Target, an AsnC family transcriptional regulator from Actinomycetota (possibly a single domain of it): MVEAFLLIQCDMGTGAAVTGEIRKVPGVVLAHYVTGPYDLVARVEAEDLGTLSKLVDEVQLVPGVTRTMTCPILKV

Starting design, a 70-residue minibinder: SDPEELEDMARELVENAISRIEQVAEENGSDEGIEELLRRAKELKEELDDDPSRVGSIISQVVTIIAKVN

Predicted complex (target, then binder):
């Protein structure tokens, strides 16, 4: 099990639609609005790094998403 | 969303931010900017413990700190 935060930036005015689509991506546990250089933060989990990479790719394909940053959660 | 779930995420996010700042300081050396970001992240951790109703504002401030570190 691998876990991470995704910081998600999206086009102006698309936040609600993006949030709805992000929450449908398998492995997205929680997504919440933020202010600042990013528009959303999501907590995600995957079986392994390969699955996490595919999850990030799916998020990046959501219409309106312009940038993502992956912040691995380092737990034992 | 569930308030307890959001608070748990915020707590994890703050810890993630602190760990990232500490790693940057270890790898590249610390300076006044890095120390200020660390101090602010630790303050946000305490604020969350003291007043969980601020969870939304705290999450946004932590995300901003993470963006500045990178």
């Amino acid at each position: 099990m691998v876990e991470a935060f995704l910081l998600i930036q999206c086009d102006m005015g698309t936040g609600a639609a993006v949030t709805g689509e992000i929450r449908k991506v398998p492995g997205v546990v929680l997504a919440h609005y933020v202010t600042g250089p990013y528009d959303l933060v999501a907590r995600v989990e995957a079986e392994d790094l390969g699955t996490l990479s595919k999850l990030v790719d799916e998020v990046q394909l959501v219409p309106g998403v312009t940038r993502t940053m992956t912040c691995p959660i380092l737990k034992v | 969303s569930d308030p307890e779930e959001l608070e748990d995420m915020a707590r994890e996010l703050v810890e993630n931010a602190i760990s990232r700042i500490e790693q940057v300081a270890e790898e590249n050396g610390s300076d006044e900017g890095i120390e200020e970001l660390l101090r602010r992240a630790k303050e946000l951790k305490e604020e969350l413990d003291d007043d969980p109703s601020r969870v939304g504002s705290i999450i946004s401030q932590v995300v901003t700190i993470i963006a500045k570190v990178n």

The site was a largely hydrophobic face of the target's strands and adjoining loops. Binder helix 1 lay across target F5, L30, H32, V41 and R43, while helix 3 covered target L7 and the stretch from V34 to Y38. All structures and binding effects here were computed, not measured, and may be mistaken.

## Variant 1: E12I

Binder E12 rested against target F5 and formed a salt bridge with R43. With isoleucine there, the model rated binding far less likely. I12 kept F5 and reached target I73, but the bridge disappeared and binder N16 came off F5. Extra hydrophobic contact apparently could not replace the charge pair.

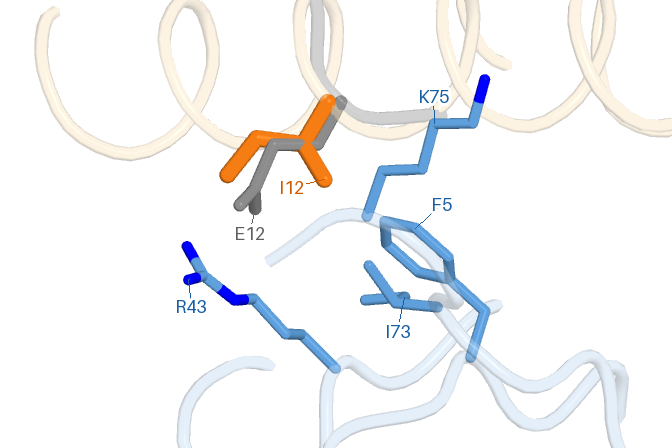
E12I near target F5, R43, I73 and K75, with the old side chain gray, the new one orange and target residues blue. Only one of the repeated predictions is pictured each time, with dashes for its possible hydrogen bonds; a bond that most other predictions lack is treated as absent in the text.

## Variant 2: E12K

This swap reversed the charge of the glutamate paired with target R43. The variant was less likely to bind, by the model. K12 still touched F5 but put a positive charge beside the arginine. Binder D8 picked up a salt bridge to R43, and M9 reached target V41 and A42, which may have softened the loss.

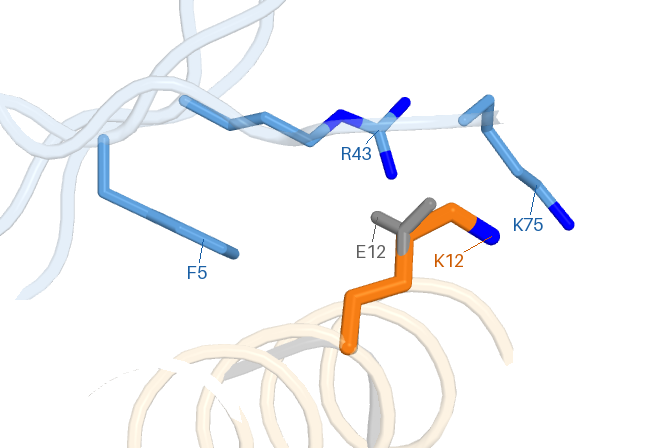
E12K with target F5, R43 and K75.

## Variant 3: A67S

Binder A67, on helix 3, sat against target P37 and Y38. Serine left the predicted chance of binding about the same, and the swap was not kept. S67 held Y38 but lost P37, suggesting that a small polar residue was tolerable here.

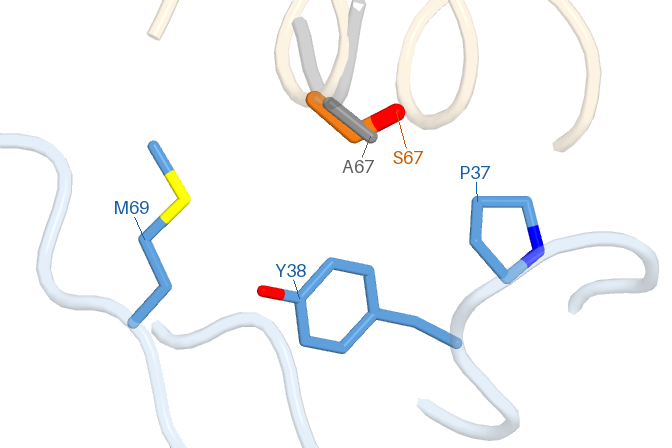
A67S beside target P37, Y38 and M69.

## Variant 4: M9Q and I59V

Binder M9 lay against target F5, L30 and R43, while I59 only grazed H32, V34 and V41. Together, the swaps made binding far less likely in the model, which found no reliable placement for the binder. A polar amide on that hydrophobic patch was a plausible cause, but the shorter residue at 59 could also have contributed.

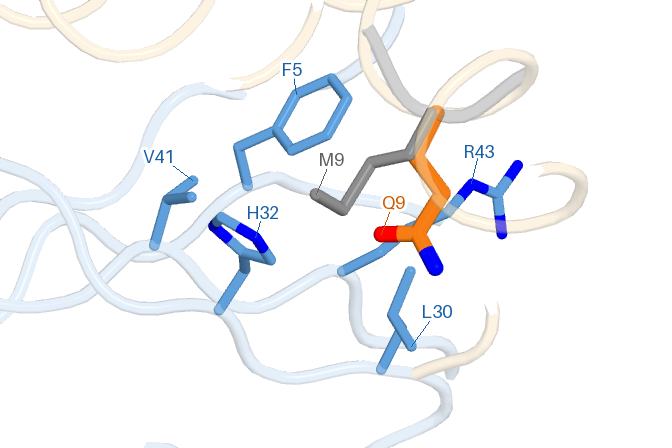
M9Q with target F5, L30, H32, V41 and R43, the variant overlaid on the earlier design's pose.

## Variant 5: S1P and A67V

Binder S1 brushed target L30, and A67 met P37 and Y38. The model judged this pair less likely to bind than the current lead. P1 settled against L30 and V67 kept both of alanine's partners, but binder V63 lost target V34 and Y38, and N16 lost F5. Branched valine may have nudged helix 3 away, though the swaps were not tested separately.

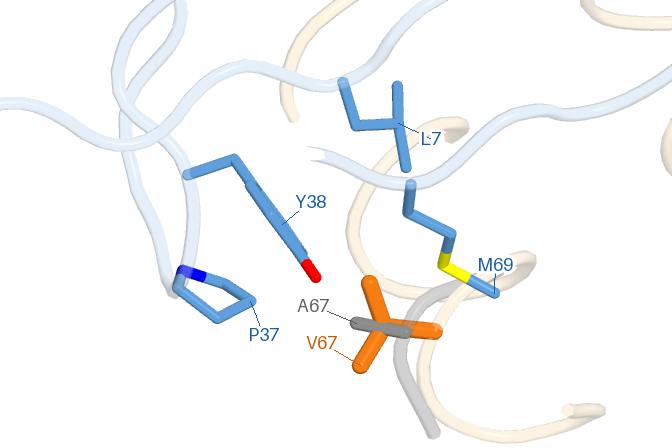
A67V among target L7, P37, Y38 and M69.

## Variant 6: L6M

Binder L6, early in helix 1, leaned on target H32. Methionine lowered the modelled likelihood of binding. M6 still met H32, and binder M9 gained target V41, so the contacts did not explain the drop.

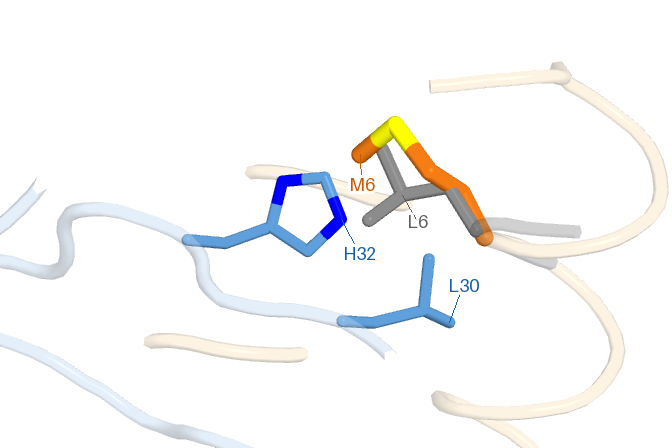
L6M next to target L30 and H32.

## Variant 7: A67L

Leucine replaced the alanine facing target P37 and Y38. Binding became far less likely, by the model, and no dependable pose emerged. Since serine was tolerated and the valine-containing variant fell back, the space probably suited only a small side chain.

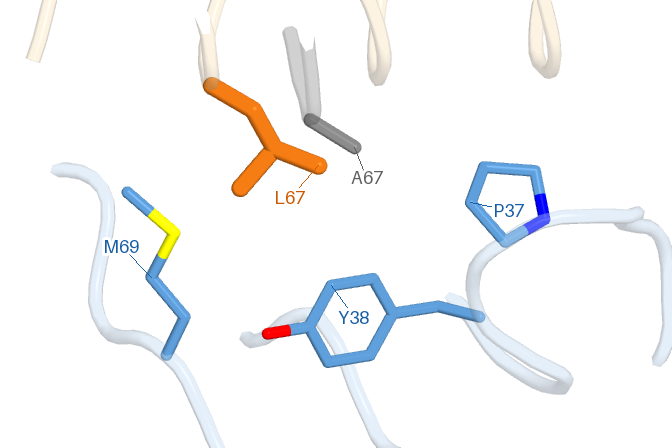
A67L with target P37, Y38 and M69.

## Variant 8: L6Y

An aromatic ring took the place of the leucine against target H32. This variant was predicted to be far less likely to bind. Y6 stayed on H32 and binder M9 joined it, but S60 on helix 3 lost target V34. The bulky ring may have disturbed how the two helices sat on the target.

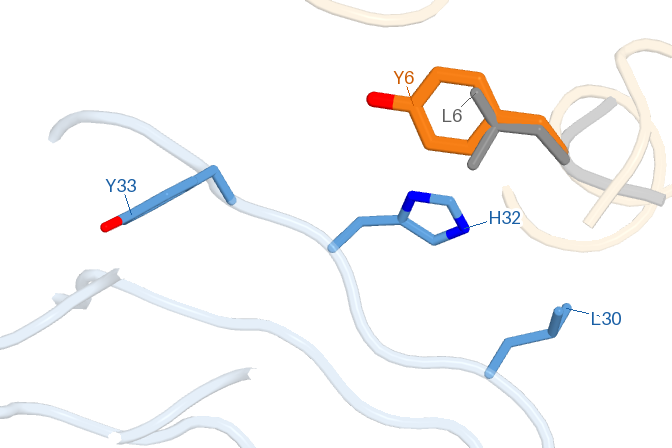
L6Y near target L30, H32 and Y33.

## Variant 9: N70F

The binder's terminal residue, N70, touched target M69. With phenylalanine, binding was about as likely as before in the model, so the lead stood. F70 moved to target C71 and P72. Binder N16 traded F5 for I73 and a hydrogen bond to the L74 backbone, and S19 also reached L74. Meanwhile, binder T64 lost P37 and I66 lost L7, so gains and losses seemed to cancel.

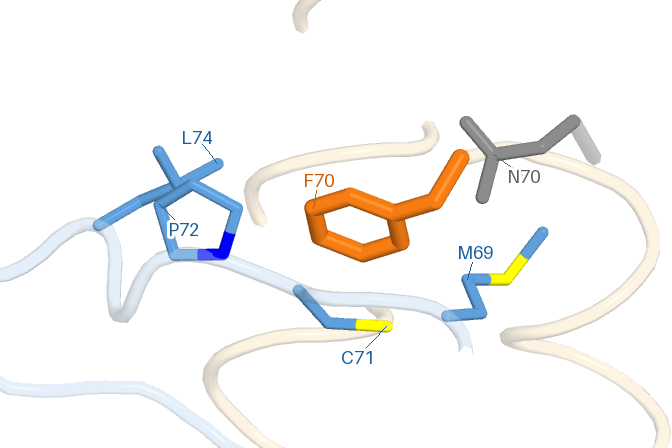
N70F with target M69, C71, P72 and L74, the old binder overlaid on the new pose.

## Variant 10: E12Q

Glutamine offered nearly the shape of the glutamate that met target F5 and R43, without its charge. By the model, the variant was less likely to bind. Q12 kept F5 and hydrogen-bonded to R43, which suggested that the negative charge itself mattered.

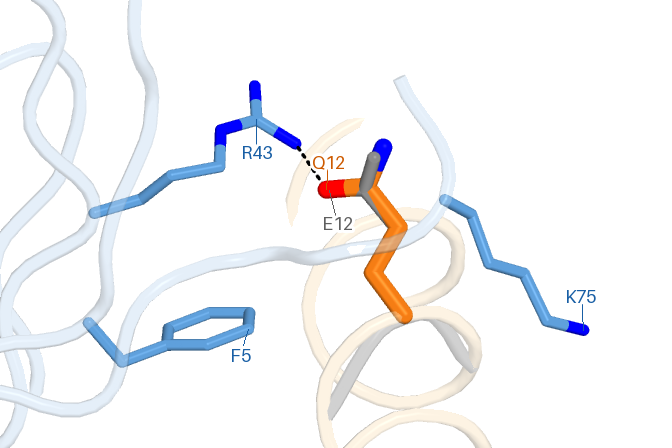
E12Q alongside target F5, R43 and K75.

## Variant 11: R20S

Binder R20 made only glancing contact with target C71 and P72. Shortening it to serine made no real difference to the predicted chance of binding, and arginine stayed. S20 had no lasting contact with the target, so this peripheral position probably contributed little.

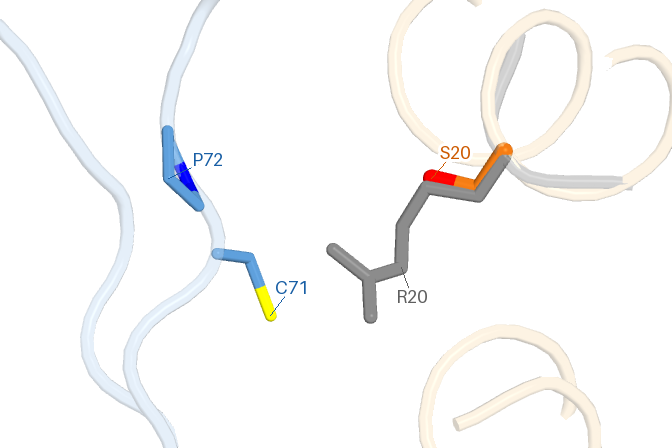
R20S near target C71 and P72.

## Variant 12: L6R

Here the leucine on target H32 became a long, charged arginine. The model considered binding less likely. As with methionine, the H32 contact survived and binder M9 gained target V41. Contacts again gave no explanation, although every replacement tried was longer than leucine, hinting that its compact shape fitted best.

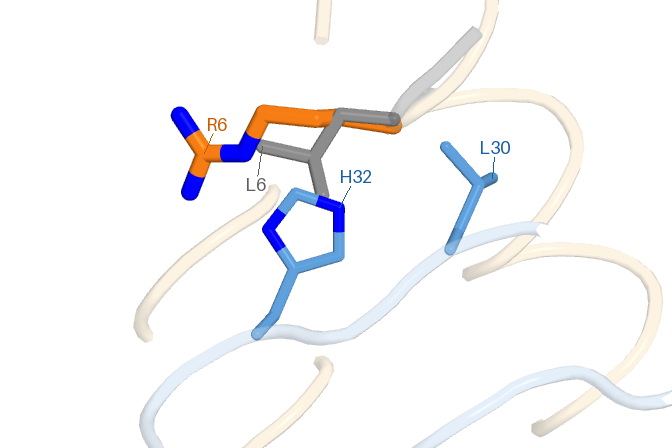
L6R beside target L30 and H32.

## Variant 13: N16V

Binder N16 touched target F5 and hydrogen-bonded to the backbone of P72. Valine made the design more likely to bind, by the model, and this variant became the current lead. V16 gave up the hydrogen bond but nestled against F5 and I73, and binder E12 now touched I73 too. A nonpolar side chain probably suited these hydrophobic neighbors better than an amide did.

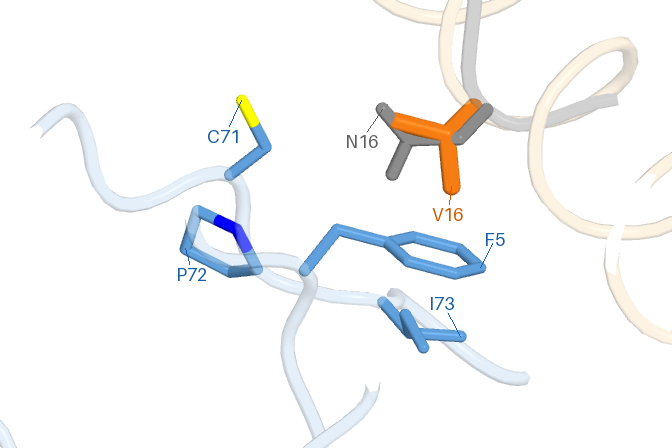
N16V with target F5, C71, P72 and I73.

## Variant 14: E12Y

In the current lead, binder E12 contacted target F5 and I73 and still paired with R43. Tyrosine left the design far less likely to bind in the model, with no trustworthy pose. It removed the charge, as every swap here had, and its bulk may have added crowding.

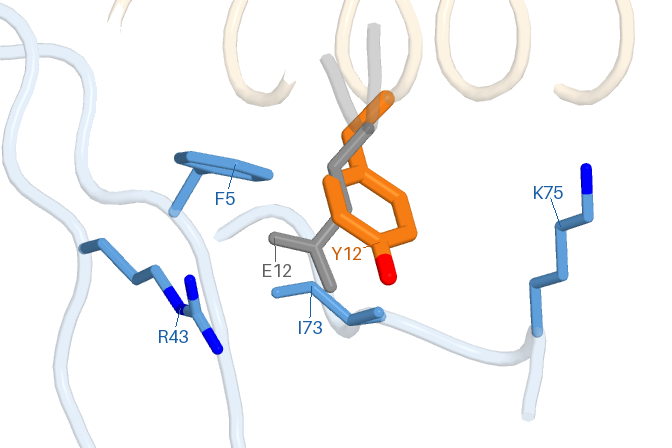
E12Y among target F5, R43, I73 and K75.

## Variant 15: V63F

Binder V63 sat among target L7, V34 and Y38. The modelled chance of binding fell sharply with phenylalanine, and the binder could not be placed with confidence. Valine probably filled this hollow already, leaving no room for a ring.

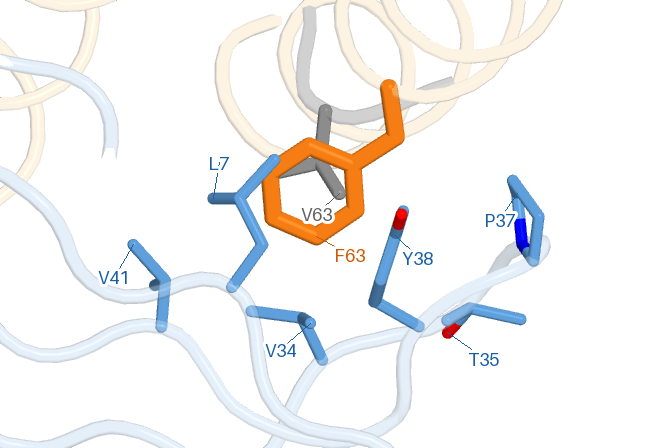
V63F surrounded by target L7, V34, T35, P37, Y38 and V41.

## Variant 16: G56D and I59L

On helix 3, binder G56 lightly touched target H32, and I59 skimmed V34 and V41. The model found the pair more likely to bind, and both swaps joined N16V in the current lead. D56 hydrogen-bonded to H32, while L59 made only light contact with H32, V34 and V41. Binder S60 gained packing and another hydrogen bond with target T35. The new polar contacts may have helped, as may replacing glycine within a helix, but neither swap could be credited alone.

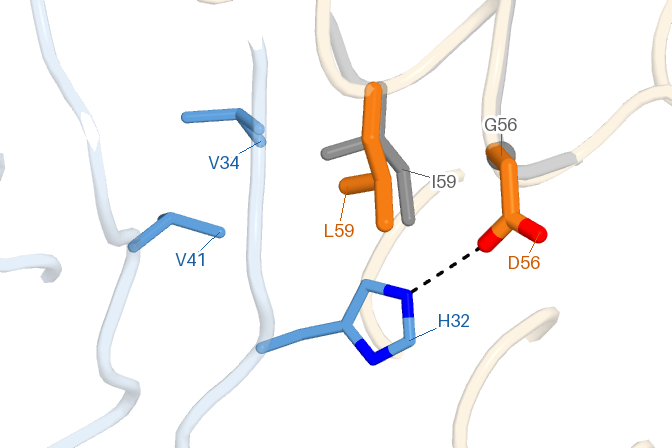
G56D and I59L with target H32, V34 and V41.

## Variant 17: D2S

Binder D2, in the opening loop, had no consistent contact with the target. Serine left binding about equally likely, by the model, and was not adopted. S2 made no stable contact either, as expected for a position outside the interface.

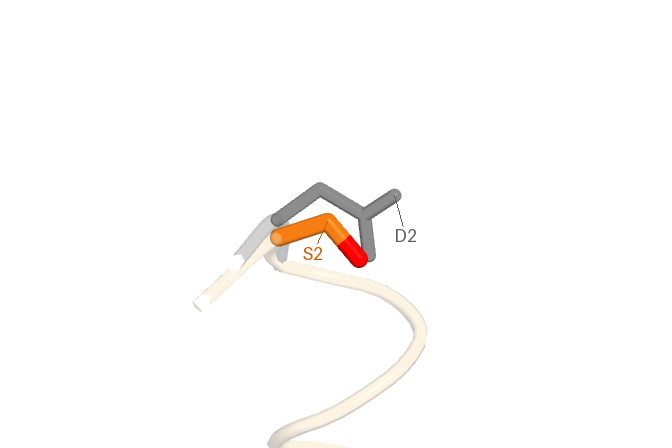
D2S, with no target residue close enough to be drawn.

## The resulting design and its site

The best design was variant 16, carrying N16V, G56D and I59L: SDPEELEDMARELVEVAISRIEQVAEENGSDEGIEELLRRAKELKEELDDDPSRVDSILSQVVTIIAKVN

By the model, it was far more likely to bind than the starting design, and its interface was predicted with confidence.

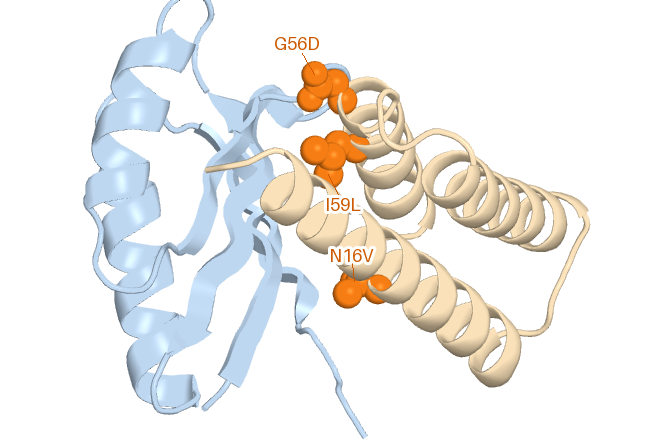
The whole final complex, with the target pale blue, the binder pale orange and side chains that differ from the start as orange spheres.

On binder helix 1, the predictions favored a negative charge at 12 opposite target R43, leucine at 6 against H32, and hydrophobic cover for F5 from M9, L13 and V16. Valine at 16 was the only single swap to improve predicted binding. M9 was changed only alongside another residue, and L13 was never varied.

On helix 3, they favored valine at 63 among target L7, V34 and Y38, and a small residue, alanine or serine, at 67. D56 with L59 was favored as a pair, in a design where D56 hydrogen-bonded to H32 and S60 to T35. Binder T64 and I66 covered target P37 and L7 but went untested, while the swaps at 2, 20 and 70 changed little.

Overall, the predictions favored compact hydrophobic side chains with well-placed polar partners for target R43, H32 and T35. They argued against removing or reversing the charge at binder position 12, and against adding bulk at 6, 63 or 67.